Replacing side chains in a minibinder against a bacterial helicase

A methionine on one of the target's helices lay at the heart of this site, with a second methionine and a leucine extending the nonpolar surface around it. The target was a helicase from Gammaproteobacteria, possibly just one domain of it, and the binder was a 69-residue miniprotein. All structures and binding effects here were model predictions, and experiments might show something different.

Target sequence: MKFKLLLWALGFMMKRASRKNPTFQKTLEGQDLTFQLSSKDGVARHYIVKGKQVYPVAGTTTEPTFELSFSSATKGFEILTAKNTQEAFMRGVQEQNIVATGDLSKVMWFQTMTRAMKG

Starting binder sequence: DDDDDGGFLDNLFDRLYNLVEDLALAKSAGDRELQDRILARIREAADDPRARRRFRFFVRFAERIRAQQ

Modelled complex:
């Protein structure tokens, strides 16, 4: 399934960027949180951010700092791989293809972090 | 003045997105007055007749951020 592989690849990329990408490293300063990416059809992964490192973990956690729940694995893949990720995220929230729960200011941090990883 | 005809909505999206990011930073910093000023700017920017319905959800999302403990 493409979304499950994508969530694994994101974990790998974030872990690598935490060691190799100075712009990404700056986004991790002072962050101590766990975030979850999931889909309603059952795909999930969470990511522990601590000590300026990222620790991806398969499956769900019970109390993430925030969660982005996609309406389906297909929508999650489309949104996370979109050319304009910022627009896809906001449209996804508007159209209820993403339900954002938890600390919404950290959801915005997530967008900054992922933009730094692509730069 | 140049290239703005095809880009009005794109420029407004970018402005609103950046304002929501600024609001999130002000929230993390605990600066309530700055949060309120930024929220007001979001509401004003989204209140253009050409864009009001399309970007109303930015206002809603910003209000959720402001209201969180």
């Amino acid at each position: 399934m493409k979304f499950k592989l994508l969530l694994w690849a994101l974990g790998f990329m974030m872990k690598r960027a935490s060691r190799k990408n100075p712009t990404f490293q700056k986004t991790l300063e002072g962050q101590d949180l766990t975030f979850q990416l999931s889909s309603k059809d059952g795909v999930a992964r969470h990511y522990i951010v601590k000590g300026k490192q990222v620790y991806p973990v398969a499956g769900t956690t019970t109390e993430p700092t925030f969660e982005l729940s996609f309406s389906s694995a297909t929508k999650g893949f489309e949104i996370l791989t979109a050319k304009n990720t910022q627009e896809a995220f906001m449209r996804g929230v508007q159209e209820q293809n993403i339900v954002a729960t938890g600390d919404l200011s950290k959801v915005m941090w997530f967008q900054t972090m992922t933009r730094a990883m692509k730069g | 003045d140049d290239d703005d005809d095809g880009g009005f909505l794109d420029n407004l999206f970018d402005r609103l997105y950046n304002l929501v990011e600024d609001l999130a930073l002000a929230k993390s910093a605990g600066d309530r007055e700055l949060q309120d000023r930024i929220l007001a700017r979001i509401r004003e920017a989204a209140d253009d007749p050409r864009a009001r319905r399309r970007f109303r959800f930015f206002v809603r999302f910003a209000e959720r951020i402001r209201a969180q403990q």

The central methionine was the target's Met108, and its companions were Met90 and Leu104. The binder's first helix met the methionines through Phe13, Tyr17, Val20 and Ala24. Its third helix set Phe57, Phe58 and Phe61 against Met90, and Arg64, Ile65 and Gln68 against Leu104. Each variant was compared with the working design, the best binder up to that point.

With Asp1 to Ser and Ser28 to Asp, the binder was predicted to bind more weakly than the starting design, which was kept. Position 1 made no lasting contact. On the first helix, Ser28 had only grazed the target's Ser105, whereas Asp28 hydrogen-bonded to it and formed a salt bridge with Lys106. The binder's Lys27 also paired with the target's Asp103. However, Asp28 sat near that same negative charge, which may have offset the gains.

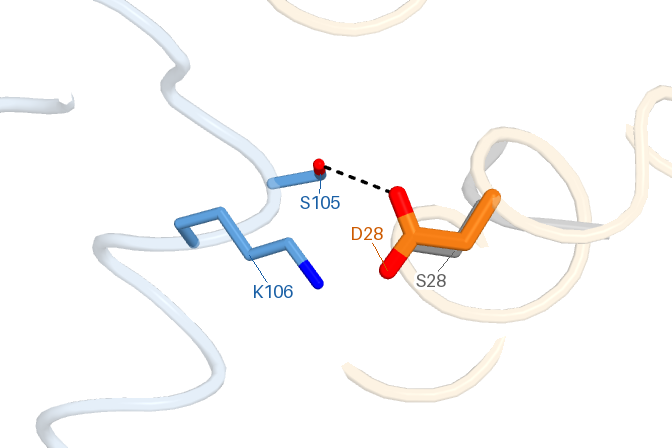
Ser28 to Asp beside the target's Ser105 and Lys106, with the old side chain gray, the new one orange and target residues blue. These views use one predicted model apiece and draw its polar contacts as dashes; the text goes by what most predictions agree on, which may be fewer bonds.

The binder with Val20 to Ile and Phe61 to Tyr was computed to underperform the working design and was dropped. Both positions kept their methionine contacts, but the pose shifted and the binder's Tyr17 lost the target's Gln111. Tyrosine's hydroxyl may have been awkward in such nonpolar surroundings, although neither replacement was tested alone.

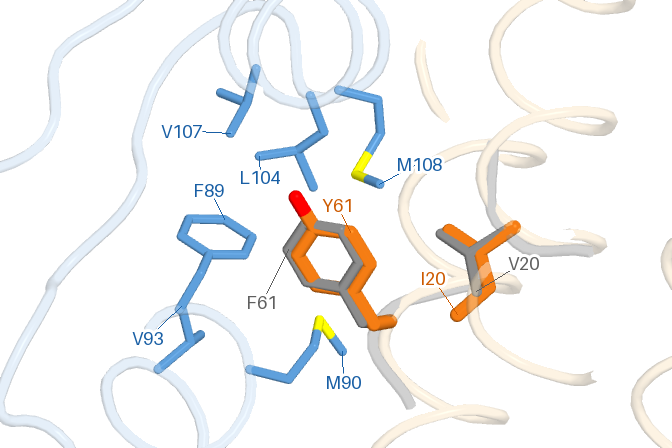
Phe61 to Tyr and Val20 to Ile among target residues including Phe89, Met90, Leu104 and Met108.

Under Val20 to Ile and Glu21 to Met, the modelled interface became stronger, and this variant became the working design. Ile20 still rested on Met108. Glu21 had formed a salt bridge with the target's Arg115, while Met21 lay against Met108 and Thr112, and the binder's Phe61 gained contact with Phe89. Covering more nonpolar surface plausibly outweighed the lost charge pair. The result also pointed to Tyr61 as the likelier problem in the previous variant.

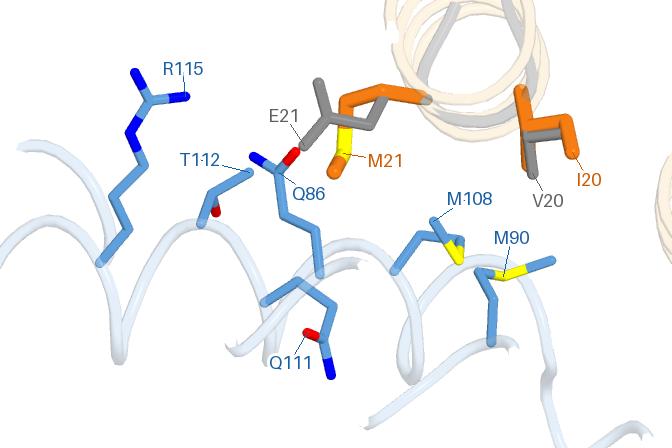
Glu21 to Met and Val20 to Ile near the target's Met108, Thr112 and Arg115.

The variant with Ser28 to Asp and Gln69 to Asn was expected to bind more avidly than the working design, and both replacements were carried forward. Asp28 again engaged Ser105 and Lys106 while lying near Asp103, and Lys27 again bridged to Asp103. Met21 lost Thr112, and position 69 had no stable contact. Since much the same polar network had appeared in a losing variant, its value may have depended on the rest of the binder.

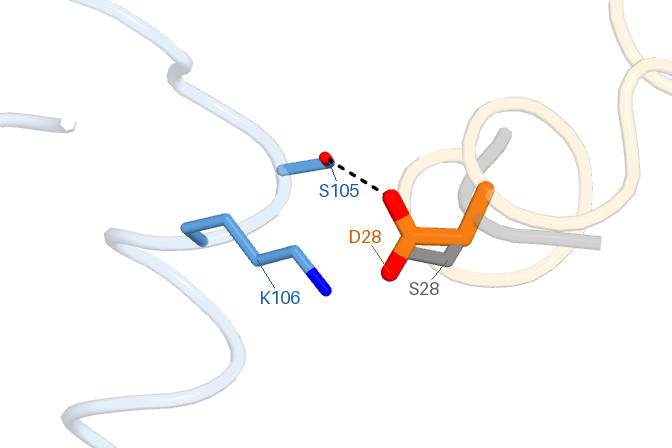
Ser28 to Asp with the target's Ser105 and Lys106.

The prediction for Asp10 to Lys and Phe58 to Met placed it above the working design, which it replaced. Position 10, on the first helix, held no regular contact in either form. Met58 leaned on Met90 as the phenylalanine had. Met21 regained Thr112, while Phe57 and Phe61 lost touch with the target's Val93. A flexible side chain or a less negative binder might have helped, but the contacts gave no clear explanation.

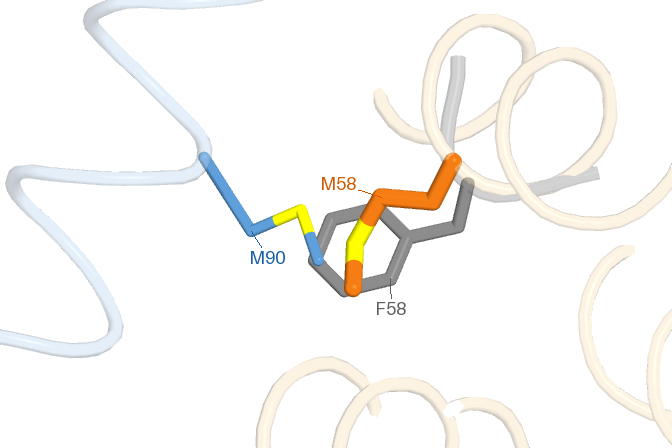
Phe58 to Met next to the target's Met90.

For Phe13 to Lys and Arg64 to Glu, the computed verdict was worsened binding, so neither was kept. Phe13 had covered the target's Gln86, Glu87 and Met90, but lysine only brushed Glu87, despite their opposite charges. Glu64 stayed against Leu104 but could not donate arginine's hydrogen bond to the backbone of Ala100. Phe61 also lost Phe89 and Met90, suggesting that the loosening had spread to the center.

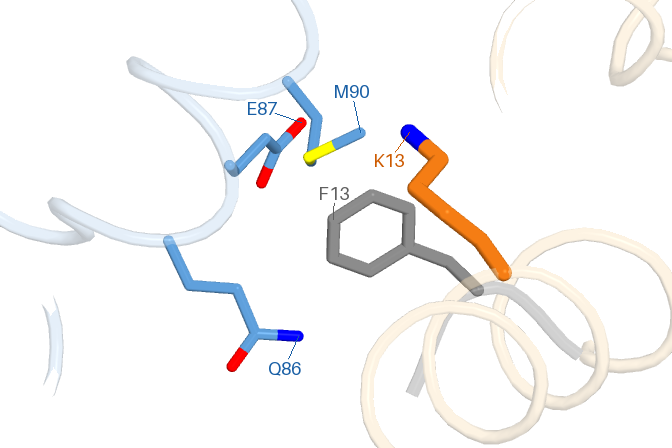
Phe13 to Lys beside the target's Gln86, Glu87 and Met90.

With Asp28 to Ser and Asn69 to Gln, the binder was predicted to bind about as strongly as the working design, which stayed in place. This reversal kept a hydrogen bond from position 28 to Ser105 but removed the Lys106 salt bridge, along with Lys27's bonds to Asp103 and Ser105. It also relieved the closeness of like charges. Apparently these charged contacts brought little net benefit in this background.

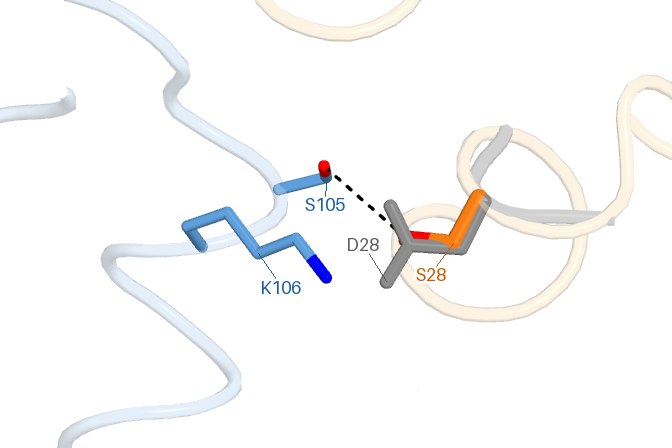
Asp28 to Ser with the target's Ser105 and Lys106.

The binder with Ile20 to Arg and Ala24 to Gly fell far short of the working design in the predictions and was discarded. No reliable pose emerged, so the new contacts were unknown. Both original residues had rested on Met108, and Ala24 on Ser105 too. Arginine would bring charge to a nonpolar patch, while glycine would remove contact surface and tends to destabilize helices.

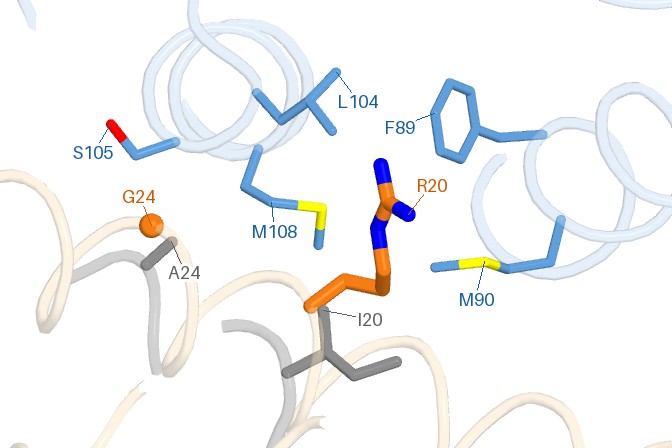
Ile20 to Arg and Ala24 to Gly, overlaid on the earlier design's pose, near the target's Leu104, Ser105 and Met108.

Under Asp28 to Phe and Phe57 to Tyr, the modelled interface became much weaker, and the working design was retained. Phe28 lay against Lys106 without the aspartate's polar bonds, and Lys27 lost its bonds to Asp103 and Ser105. Tyr57 kept the contacts with Met90 and Gln94. Serine at position 28 had cost those salt bridges harmlessly, so the bulky ring, the lost Ser105 hydrogen bond or the hydroxyl at position 57 seemed likelier causes.

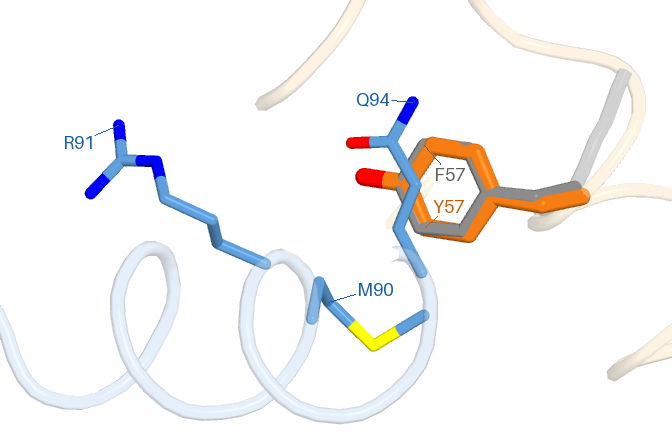
Phe57 to Tyr beside the target's Met90, Arg91 and Gln94.

The variant with Tyr17 to Met and Ala24 to Leu was expected to bind far less avidly and was set aside. It could not be placed on the target with confidence. Tyr17 had spanned Gln86, Met90, Met108 and Gln111, hydrogen-bonding to the last. Methionine offered neither ring nor hydroxyl, and leucine may have been too large for alanine's space against Ser105 and Met108.

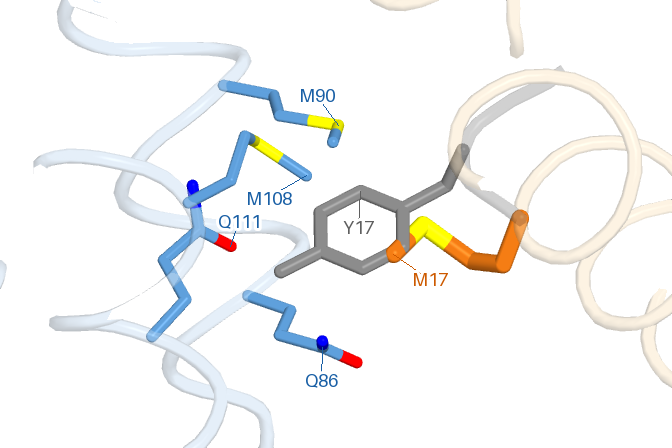
Tyr17 to Met among the target's Gln86, Met90, Met108 and Gln111.

The prediction for Tyr17 to Val and Asp28 to Phe put it far below the working design, and it went no further. Its pose was also uncertain. Valine is much shorter than tyrosine and less comfortable in a helix, so it probably could not span both methionines. Phe28 had already featured in a large predicted loss and may have contributed.

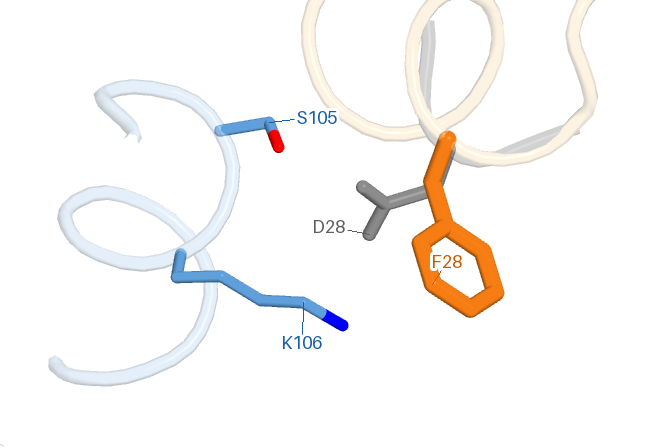
Asp28 to Phe, overlaid on the earlier design's pose, with the target's Ser105 and Lys106.

For Tyr17 to Leu and Phe57 to Tyr, the computed verdict was sharply worsened binding, leaving the working design unchanged. Leu17 reached Gln86 and Met90 but not Met108 or Gln111. Phe13 lost Gln86, Met21 lost Thr112 and Lys27 lost Asp103, while Tyr57 retained Met90 and Gln94. This suggested that tyrosine's reach at position 17 helped seat the first helix, though Tyr57 could have shared the blame.

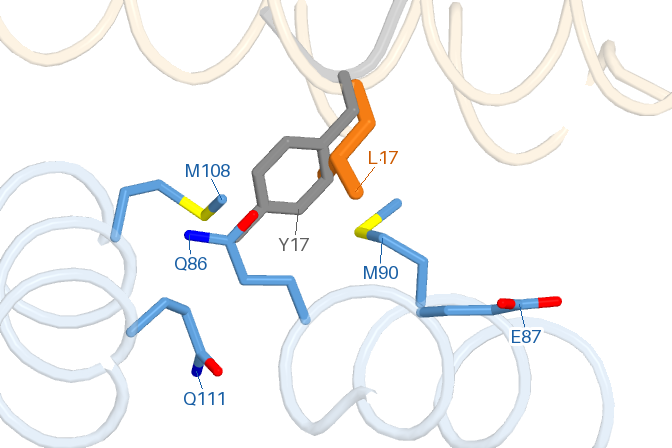
Tyr17 to Leu among target residues including Gln86, Met90, Met108 and Gln111.

With Arg54 to Glu and Phe61 to Ala, the binder was predicted to bind far more weakly and was rejected. No dependable pose was found. On the third helix, Arg54 had only skimmed Gln94, whereas Phe61 had nestled among Phe89, Met90, Leu104 and Met108. Removing that ring would leave a hydrophobic hollow unfilled, making it the more probable cause, although the charge reversal was not tested separately.

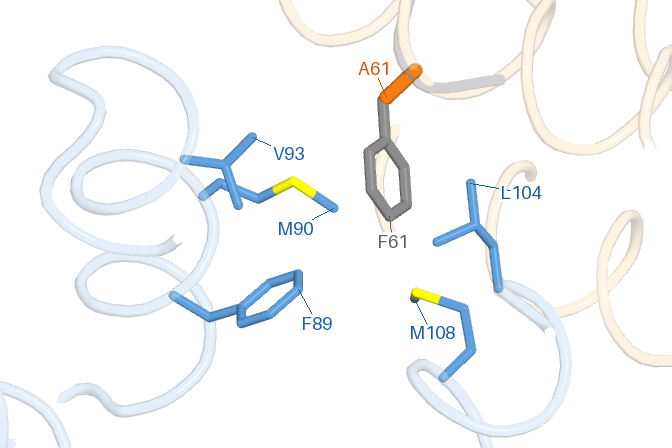
Phe61 to Ala, overlaid on the earlier design's pose, among the target's Phe89, Met90, Val93, Leu104 and Met108.

The binder with Asp28 to Leu and Phe57 to Ile was computed to trail the working design by a wide margin and was not kept. Leu28 touched Ser105 and Lys106 without polar bonds, and Lys27 again lost its bonds to Asp103 and Ser105. Ile57 contacted Val93 and Gln94 but left Met90. A greasy residue on the polar rim and reduced cover of Met90 were both plausible costs.

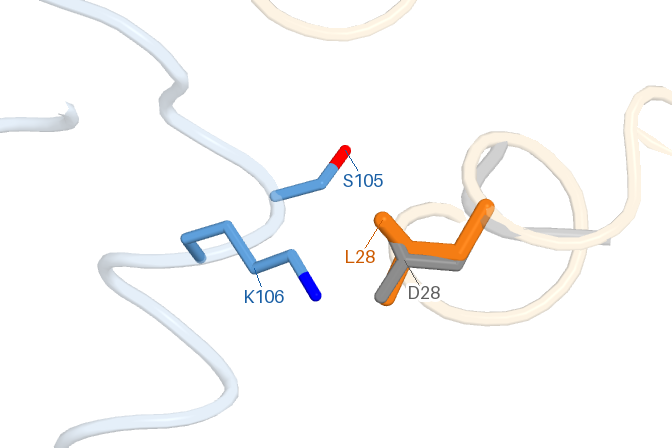
Asp28 to Leu with the target's Ser105 and Lys106.

Under Ala24 to Leu and Ile65 to Val, the modelled interface became far weaker, and the variant was dropped. Its placement was too uncertain to show contacts. Valine would have offered Leu104 slightly less surface than isoleucine. Leu24 had now twice accompanied a lost pose, which hinted that it crowded Ser105 and Met108.

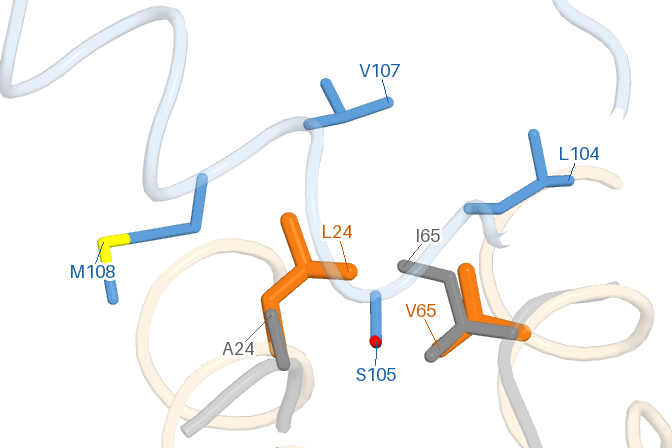
Ala24 to Leu and Ile65 to Val near the target's Leu104, Ser105, Val107 and Met108.

The variant with Phe13 to Met and Gln68 to Arg was expected to bind much less avidly and was also left behind. Met13 only glanced off Glu87, as lysine had. Gln68 had touched Leu104 and hydrogen-bonded to the backbone of Gly102 and Leu104, but Arg68 found no lasting partner. Lys27 lost its bonds as well. New hydrogen bonds from the binder's Asp14 to Gln86 and Tyr17 to Arg115 apparently could not offset losses at both ends of the site.

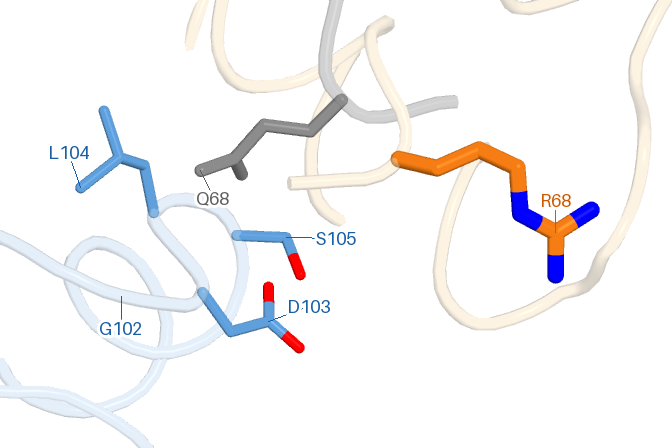
Gln68 to Arg beside the target's Gly102, Asp103, Leu104 and Ser105.

The best design overall carried Asp10 to Lys, Val20 to Ile, Glu21 to Met, Ser28 to Asp, Phe58 to Met and Gln69 to Asn. It was predicted to bind far better than the starting design, with a confidently modelled interface.

Final binder sequence: DDDDDGGFLKNLFDRLYNLIMDLALAKDAGDRELQDRILARIREAADDPRARRRFRFMVRFAERIRAQN

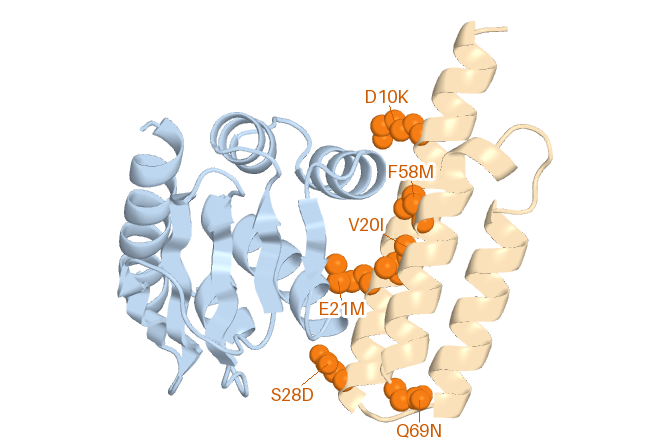
The final complex, with the target pale blue, the binder pale orange and side chains that differ from the start as orange spheres.

Because replacements came in pairs, the lessons for single positions remained inferences. The predictions favored broad nonpolar cover of the target's Met90, Leu104 and Met108. On the binder, that meant phenylalanine at 13, 57 and 61, tyrosine at 17 reaching Gln111, isoleucine at 20 and 65, methionine at 21 and 58, and a small alanine at 24. At the rim, they favored Arg64 and Gln68 for hydrogen bonds to the target's backbone, and a small polar residue, aspartate or serine, at 28. They disfavored variants that removed the rings at 13, 17, 57 or 61, added hydroxyls at 57 or 61, put positive charge at 13 or 20, enlarged or removed the side chain at 24, or placed a bulky hydrophobic residue at 28.